# Side-chain replacements in a minibinder for a DUF7455 protein

The target is a DUF7455 domain-containing protein from Actinomycetota.

Target sequence: MTENLLLTSSPLSALDRCDRCGAQAYVRAVMANGFELLFCAHHAKKYQDGLASTAARIDDETERLSAESTAK

Starting binder sequence: GRRLLRKLEKKGSRLTKKAAKLVREVIDAMENGRKPSAVAISILELMHMILADDPKDADIVKDLREFIKEAKAAASSS

The two are predicted to dock like this:
């Protein structure tokens, strides 16, 4: 009975593009209504206050591109 | 409203297409006499700030700011 506590969203990949500039997205902002915005690391940091205030969940994968996040 | 929606779709960027979806939902609510979603309005405010970062979007930013003000008034019903 092993539970996988991964986030409910799919991991971001090279196919996922920053909504601001089109670079590869590393951050997903999930809104309470299910709406999603994607950002590269630069723009996610630039807009971080608004993202934190607006999103229901922020999936930050900028430092988790490796598969090591399960070490908790 | 619908002028803003058309401008967002014509611009055709990832961000403006997503903004257009929310604008459409807010317009639909207001046209049916319902309060627009506070969540949708908050997302539009975020998008307004992001779009303002690019001077090429100034026309859309102006229309979006005015639309958000109208939506907030409708959501407050005060």
């Amino acid at each position: 009975m092993t539970e996988n506590l991964l986030l409910t969203s799919s991991p971001l990949s090279a196919l996922d593009r920053c909504d601001r500039c089109g670079a590869q997205a590393y951050v997903r902002a999930v809104m309470a209504n299910g709406f999603e915005l994607l950002f590269c690391a630069h723009h996610a940091k630039k807009y971080q206050d608004g993202l934190a205030s607006t999103a229901a969940r922020i999936d930050d994968e900028t430092e988790r591109l490796s598969a090591e996040s399960t070490a908790k | 409203g619908r002028r803003l929606l058309r401008k967002l779709e014509k611009k055709g960027s990832r961000l403006t297409k997503k903004a257009a979806k929310l604008v459409r939902e807010v317009i639909d609510a207001m046209e049916n006499g319902r309060k627009p979603s506070a969540v949708a309005i908050s997302i539009l405010e975020l998008m307004h700030m992001i779009l303002a970062d690019d001077p090429k979007d100034a026309d859309i930013v102006k229309d979006l700011r005015e639309f958000i003000k109208e939506a907030k008034a409708a959501a407050s019903s005060s």

All structures and binding outcomes here are computed predictions, not experimental measurements.

## 1. K18R/I43V/L46M

On binder helix 2, K18 forms a salt bridge with target D19, lies against F35 and hydrogen-bonds to the E36 backbone. On helix 3, I43 touches target M31 and F35, while L46 covers target G50, L51 and T54. The triple mutation is predicted to compromise affinity, so the starting design remains the parent sequence.

R18 preserves the lysine's interactions, but V43 loses target F35, and M46 shifts from target G50 toward M31 and L37. Altered helix 3 packing may be responsible, although no replacement is tested alone.

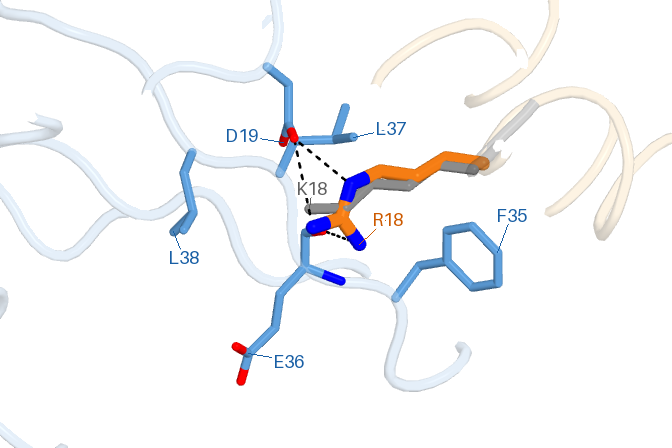
K18R beside target D19, F35 and E36, with the old side chain gray, the new one orange and target residues blue. Only one of the repeated predictions is pictured each time, with dashes for its possible hydrogen bonds; the text counts only contacts that most of the models share.

## 2. E45R/M47I

On binder helix 3, E45 has no lasting contact with the target, while M47 rests on target F35 and L37. Under E45R/M47I, predicted affinity does not appreciably move, and the parent sequence stays.

R45 also remains free of the target, and I47 only grazes target L37. Some packing at position 47 therefore seems dispensable.

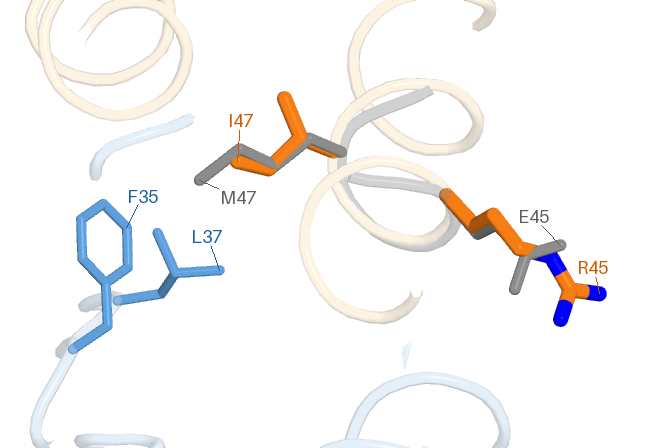
M47I and E45R, with target F35 and L37.

## 3. R24E/V39T/M47L

Binder R24, on helix 2, has no steady partner. V39, on helix 3, meets target loop residues A32 and N33, and M47 meets target F35 and L37. Set against the parent sequence, the variant is indistinguishable in modelled binding and is not adopted.

L47 keeps both of methionine's partners, as suits a similarly sized hydrophobic residue. T39 retains only target N33, and E24 stays unengaged.

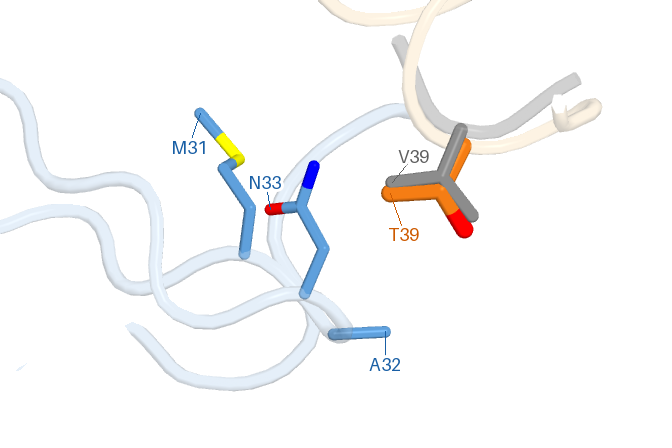
V39T beside target M31, A32 and N33.

## 4. S42Q/I43W/M47T

Along binder helix 3, S42 brushes target T54, I43 contacts target M31 and F35, and M47 contacts target F35 and L37. The variant is one to drop: it is predicted to bind worse.

W43 adds target L37, Q42 makes only glancing contact, and T47 disengages. Bulk at position 43 and a short polar residue at 47 may together fit this hydrophobic surface poorly.

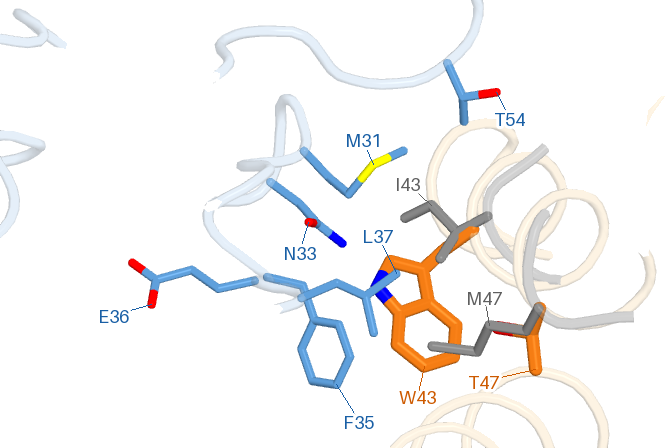
I43W and M47T, with target M31, F35 and L37.

## 5. R14D/K21M/I43W

On binder helix 2, R14 lies against target R17 and D19, and K21 against target F35. Binder I43 touches target M31 and F35. The combined mutation compromises computed affinity and is discarded.

M21 keeps target F35, whereas W43 leaves it and spreads across target A29, M31, L37, T54 and A55. D14 puts a negative charge near target D19, so repulsion is a plausible contributor, as is the displaced packing.

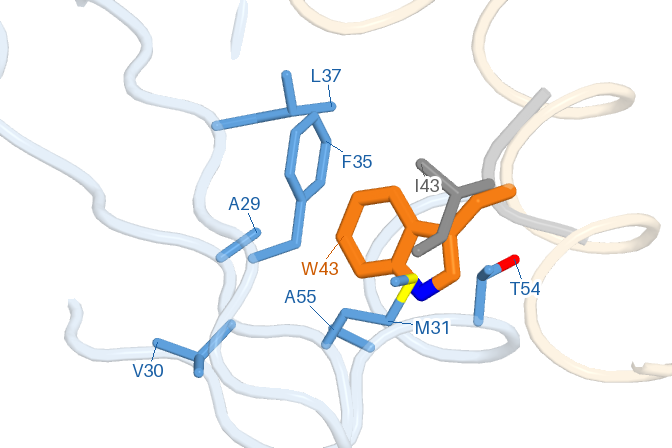
I43W among target A29, M31, F35, L37, T54 and A55.

## 6. L46E/D53E

Binder L46 covers target G50, L51 and T54. Farther along helix 3, D53 forms salt bridges with target R20 and K46 and a hydrogen bond with Y47. Under L46E/D53E, expected affinity holds level, and the parent sequence is retained.

E46 touches the same residues as leucine, presumably through its methylene groups. E53 keeps target K46 and Y47 but gives up the R20 bridge at no evident net cost.

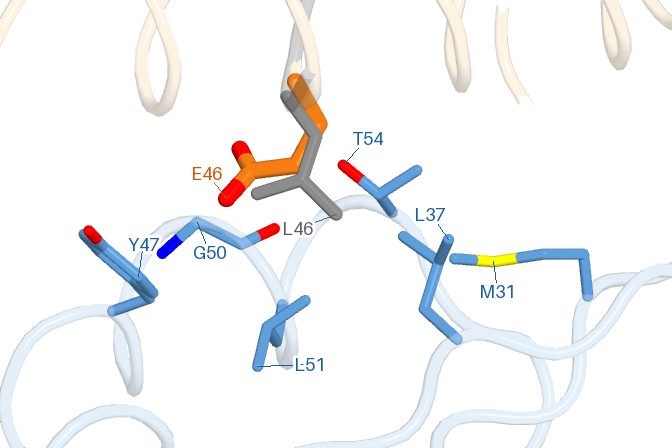
L46E against target G50, L51 and T54.

## 7. D53N/D54E

Binder D53 engages target R20, K46 and Y47, while D54, in the following loop, scarcely reaches target R20. Compared with the parent sequence, the variant shows much the same predicted binding and is not carried forward.

Neutral N53 only skims its former partners. However, E54 settles against target R20 and binder D57 forms a salt bridge with it, which may compensate.

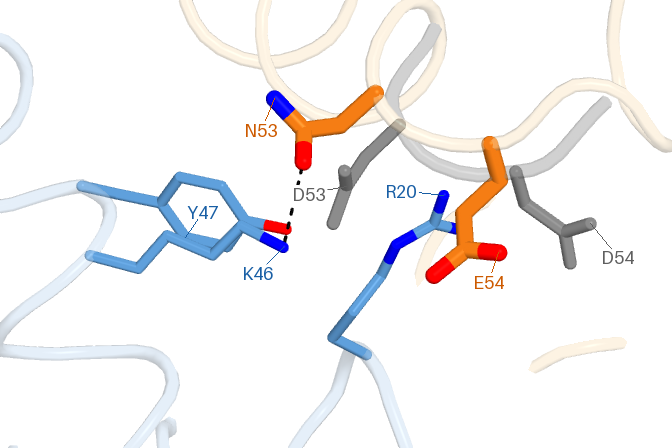
D53N and D54E near target R20, K46 and Y47.

## 8. S42T/D53L

Binder S42 lightly touches target T54, and D53 makes polar contacts with target R20, K46 and Y47. The prediction for this variant is no gain, no loss, so the parent sequence stands.

T42 remains marginal, while L53 leans on target K46 and Y47. Binder D57 again pairs with target R20, suggesting that a nearby acid can offset the missing charge.

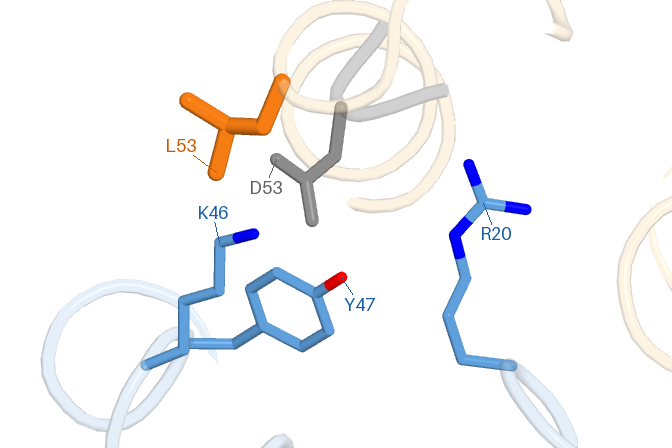
D53L near target R20, K46 and Y47.

## 9. V39A/S42G/L46I

Binder V39 sits on target A32 and N33, S42 brushes target T54, and L46 spans target G50, L51 and T54. These replacements are predicted to compromise affinity and are rejected.

A39 hardly reaches its loop, I46 loses target G50, and binder M47 loses target L37. Thinner packing is a likely cause, and G42, though still near target T54, may weaken the helix.

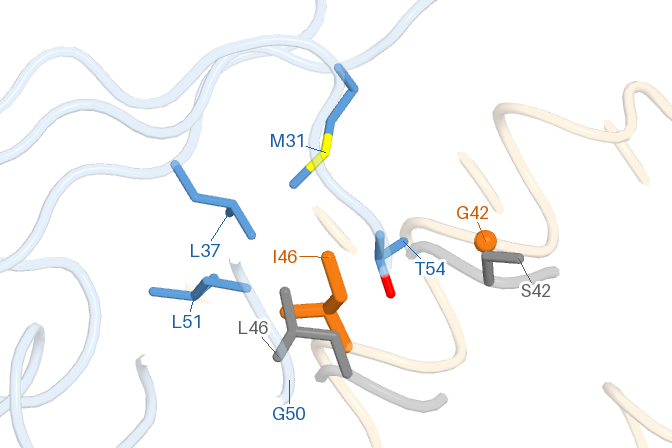
L46I and S42G, with target G50, L51 and T54.

## 10. K10A/K21R/S42N

Binder K10, on helix 1, makes no steady target contact. K21 rests on target F35, and S42 grazes target T54. Under these replacements, computed affinity is essentially unmoved, and the parent sequence stays.

A10 remains unengaged, while R21 and N42 touch the old partners only faintly. These positions appear peripheral to recognition.

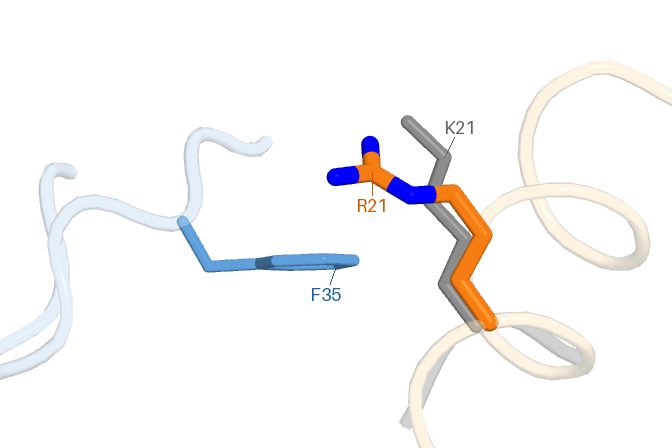
K21R beside target F35.

## 11. K18H/L22E

Binder K18 links target D19, F35 and the E36 backbone, and L22, a helical turn away, also touches target F35. Set against the parent sequence, the variant shows inferior predicted binding and is left behind.

H18 keeps the backbone hydrogen bond but loses target D19, which now forms a salt bridge with binder R14. E22 stays on target F35 and hydrogen-bonds to N33. These new bonds may not repay the loss of lysine's charge and the placement of a carboxylate beside an aromatic ring.

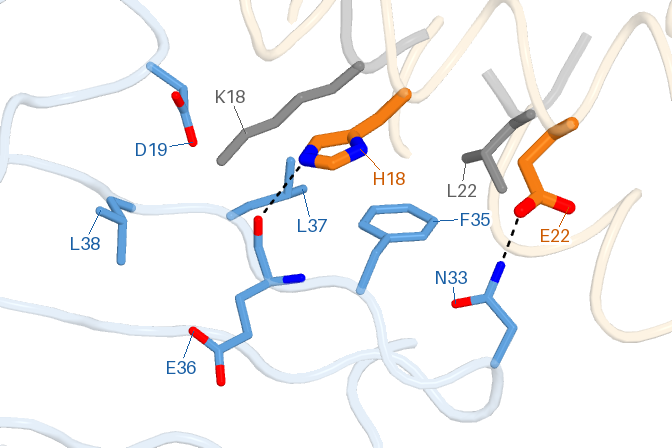
K18H and L22E, with target D19, N33, F35 and E36.

## 12. K18V/V39L/I43S

Binder K18 engages target D19, F35 and E36, V39 meets target A32 and N33, and I43 meets target M31 and F35. The variant is dropped, as it is expected to bind worse.

V18 retains only target F35, L39 only target A32, and S43 leaves the hydrophobic patch. Binder R14 takes over lysine's polar bonds, but binder L22 and L46 both lose contact area. The eroded nonpolar packing probably contributes.

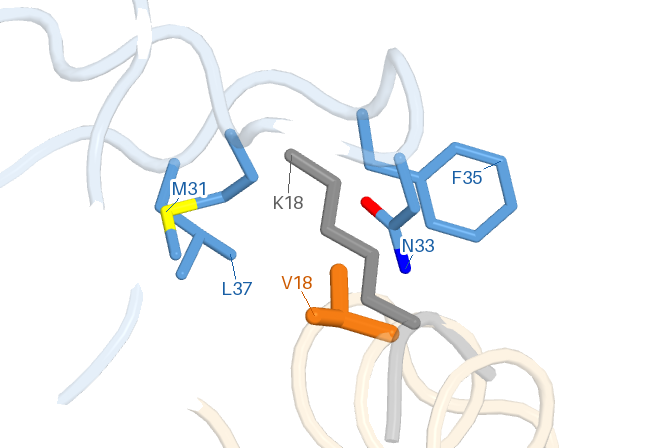
K18V with target M31, N33, F35 and L37, the old binder overlaid on the new pose.

## 13. R14Q/D53N

Binder R14 touches target R17 and D19, while D53 bonds to target R20, K46 and Y47. The double mutation is predicted to spare affinity without improving it, and the parent sequence is kept.

Q14 still touches target D19, so a positive charge seems optional here. N53 again makes only faint contacts, with binder D57 picking up target R20.

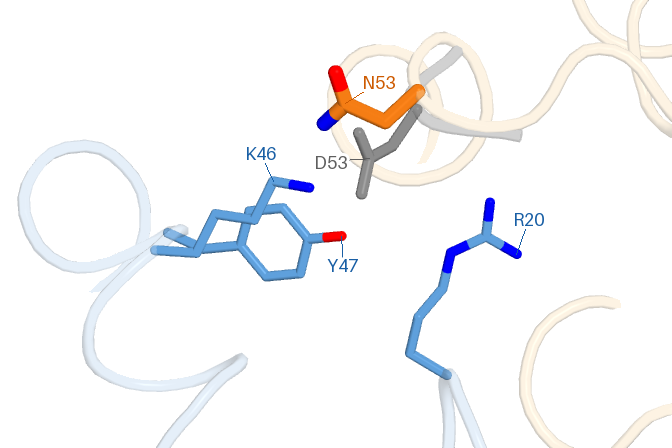
D53N beside target R20, K46 and Y47.

## 14. L15I/L46P/M47W

Binder L15, on helix 2, lies on target D19. L46 covers target G50, L51 and T54, and M47 covers target F35 and L37. Under these replacements, predicted affinity moves sharply downward, and the variant is discarded.

I15 and W47 keep the old partners, but P46 holds only target T54, and binder L22 loses target F35. Proline lacks the amide hydrogen needed within a helix, making distortion of helix 3 a likely, though not isolated, cause.

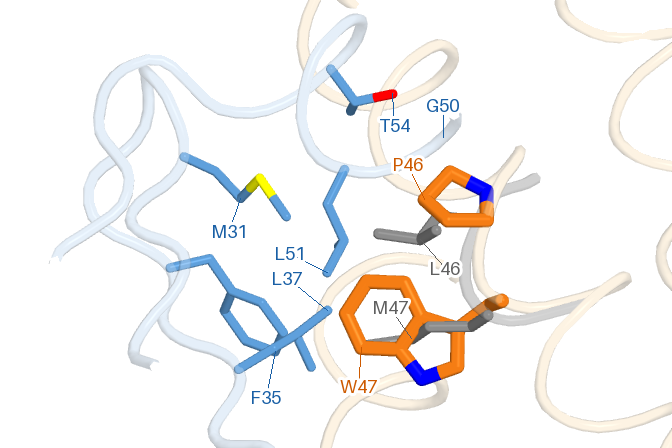
L46P and M47W, with target F35, L37, G50, L51 and T54.

## 15. K35P/V61A/S76A

Binder K35 lies in the loop before helix 3, and V61 and S76 lie in helix 4. None steadily touches the target. Set against the parent sequence, the variant shows superior predicted binding and becomes the new parent.

The new residues also make no steady target contact. Binder D57 gains a salt bridge with target R20, but that pair also appears in variants 7, 8 and 13 without net benefit. Proline may stiffen the loop and alanine may favor the helix; the contacts alone do not explain the result.

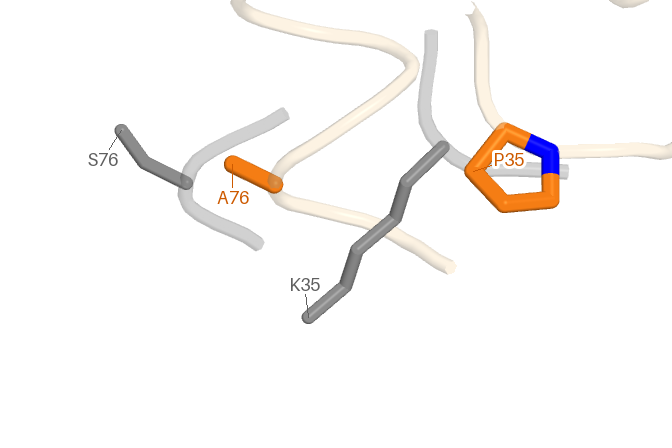
K35P and S76A, with no target residue close enough to be drawn.

## 16. L15R/K18N

In the new parent sequence, binder L15 rests on target D19 and shares a backbone hydrogen bond with it. K18 still engages target D19, F35 and E36. This variant is one to drop: it is predicted to bind far worse.

R15 hydrogen-bonds to the target D19 backbone but loses leucine's packing. N18 keeps only target F35, probably being too short to reach lysine's polar partners. A new salt bridge from binder R14 to target D19 apparently cannot compensate.

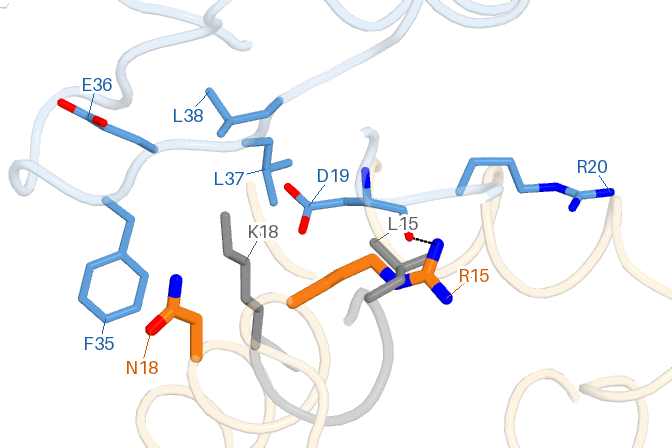
K18N and L15R, with target D19, R20, F35 and E36.

## 17. R14E/L15R

Binder R14 lies against target R17 and D19, and L15 against target D19. The paired mutation compromises modelled affinity, leaving the parent sequence in place.

E14 scarcely reaches target D19, while R15 hydrogen-bonds to the backbones of target D19 and R20. Binder I43 and M47 both lose target F35. As in variant 5, an acid near target D19 may be unfavorable, although losing leucine could matter as much.

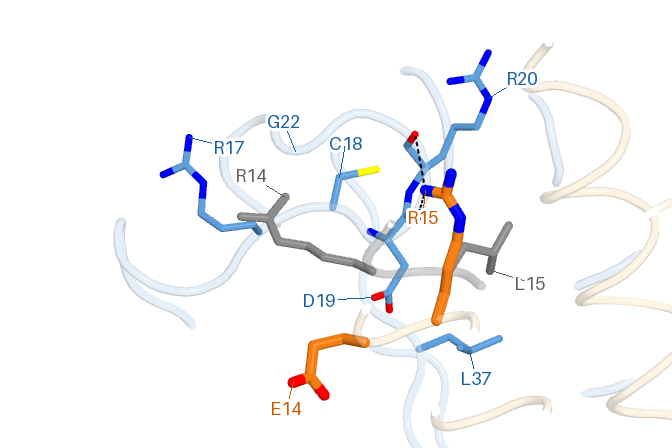
L15R and R14E beside target R17, D19 and R20.

## 18. A38L/K62R

Neither binder A38, on helix 3, nor K62, on helix 4, has a steady target partner. Under A38L/K62R, predicted affinity moves upward, and both replacements are kept.

L38 and R62 form no lasting target contacts either, so the interface offers no direct explanation. An effect on the binder's own fold is possible.

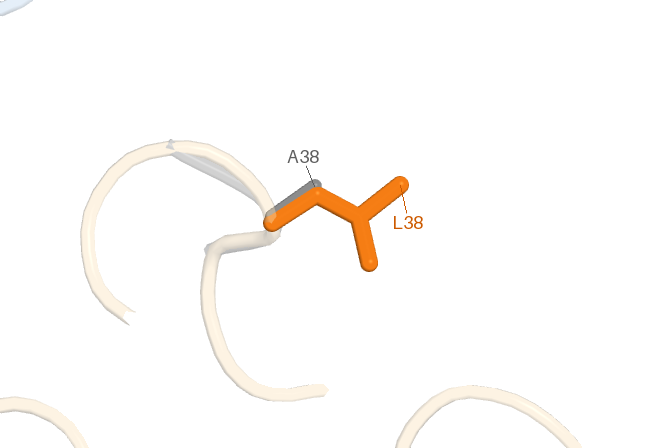
A38L, with no target residue near enough to be shown.

## What the target asks of a binder

The best design overall carries K35P/A38L/V61A/K62R/S76A. It is predicted to bind better than the starting design, with a confidently modelled interface.

Final binder sequence: GRRLLRKLEKKGSRLTKKAAKLVREVIDAMENGRPPSLVAISILELMHMILADDPKDADIARDLREFIKEAKAAAASS

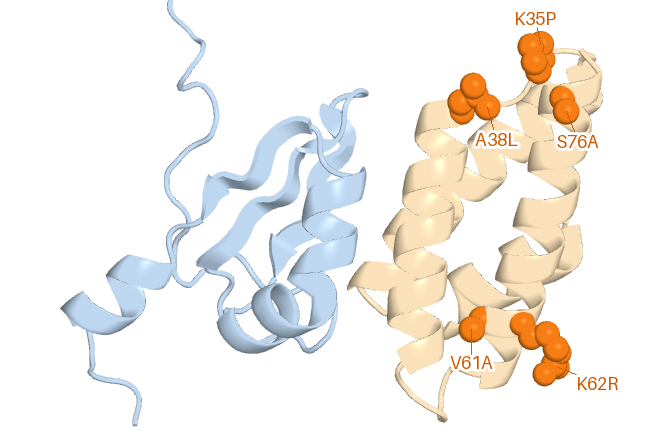
The final complex, with the target pale blue, the binder pale orange and side chains that differ from the start as orange spheres.

On binder helix 2, the predictions favor a long, positive side chain at position 18, where lysine joins target D19, F35 and the E36 backbone. Leucines at 15 and 22 flank it, and position 14 accepts arginine or glutamine.

On helix 3, they favor medium-sized hydrophobic residues: V39 on target A32 and N33, I43 on target M31 and F35, L46 on target G50, L51 and T54, and methionine or leucine at 47 on target F35 and L37. Binder I50, never varied, touches target R20, F39 and Y47. Binder D53 and D57 pair with target K46 and R20, respectively, although position 53 tolerates neutral residues.

The predictions argue against acids at binder positions 14 and 22, arginine at 15, shorter residues at 18, much larger or smaller ones at 43, and glycine or proline within helix 3. Each warning rests on combined replacements. Both predicted gains come from keeping the contact residues and changing positions with no steady hold on the target.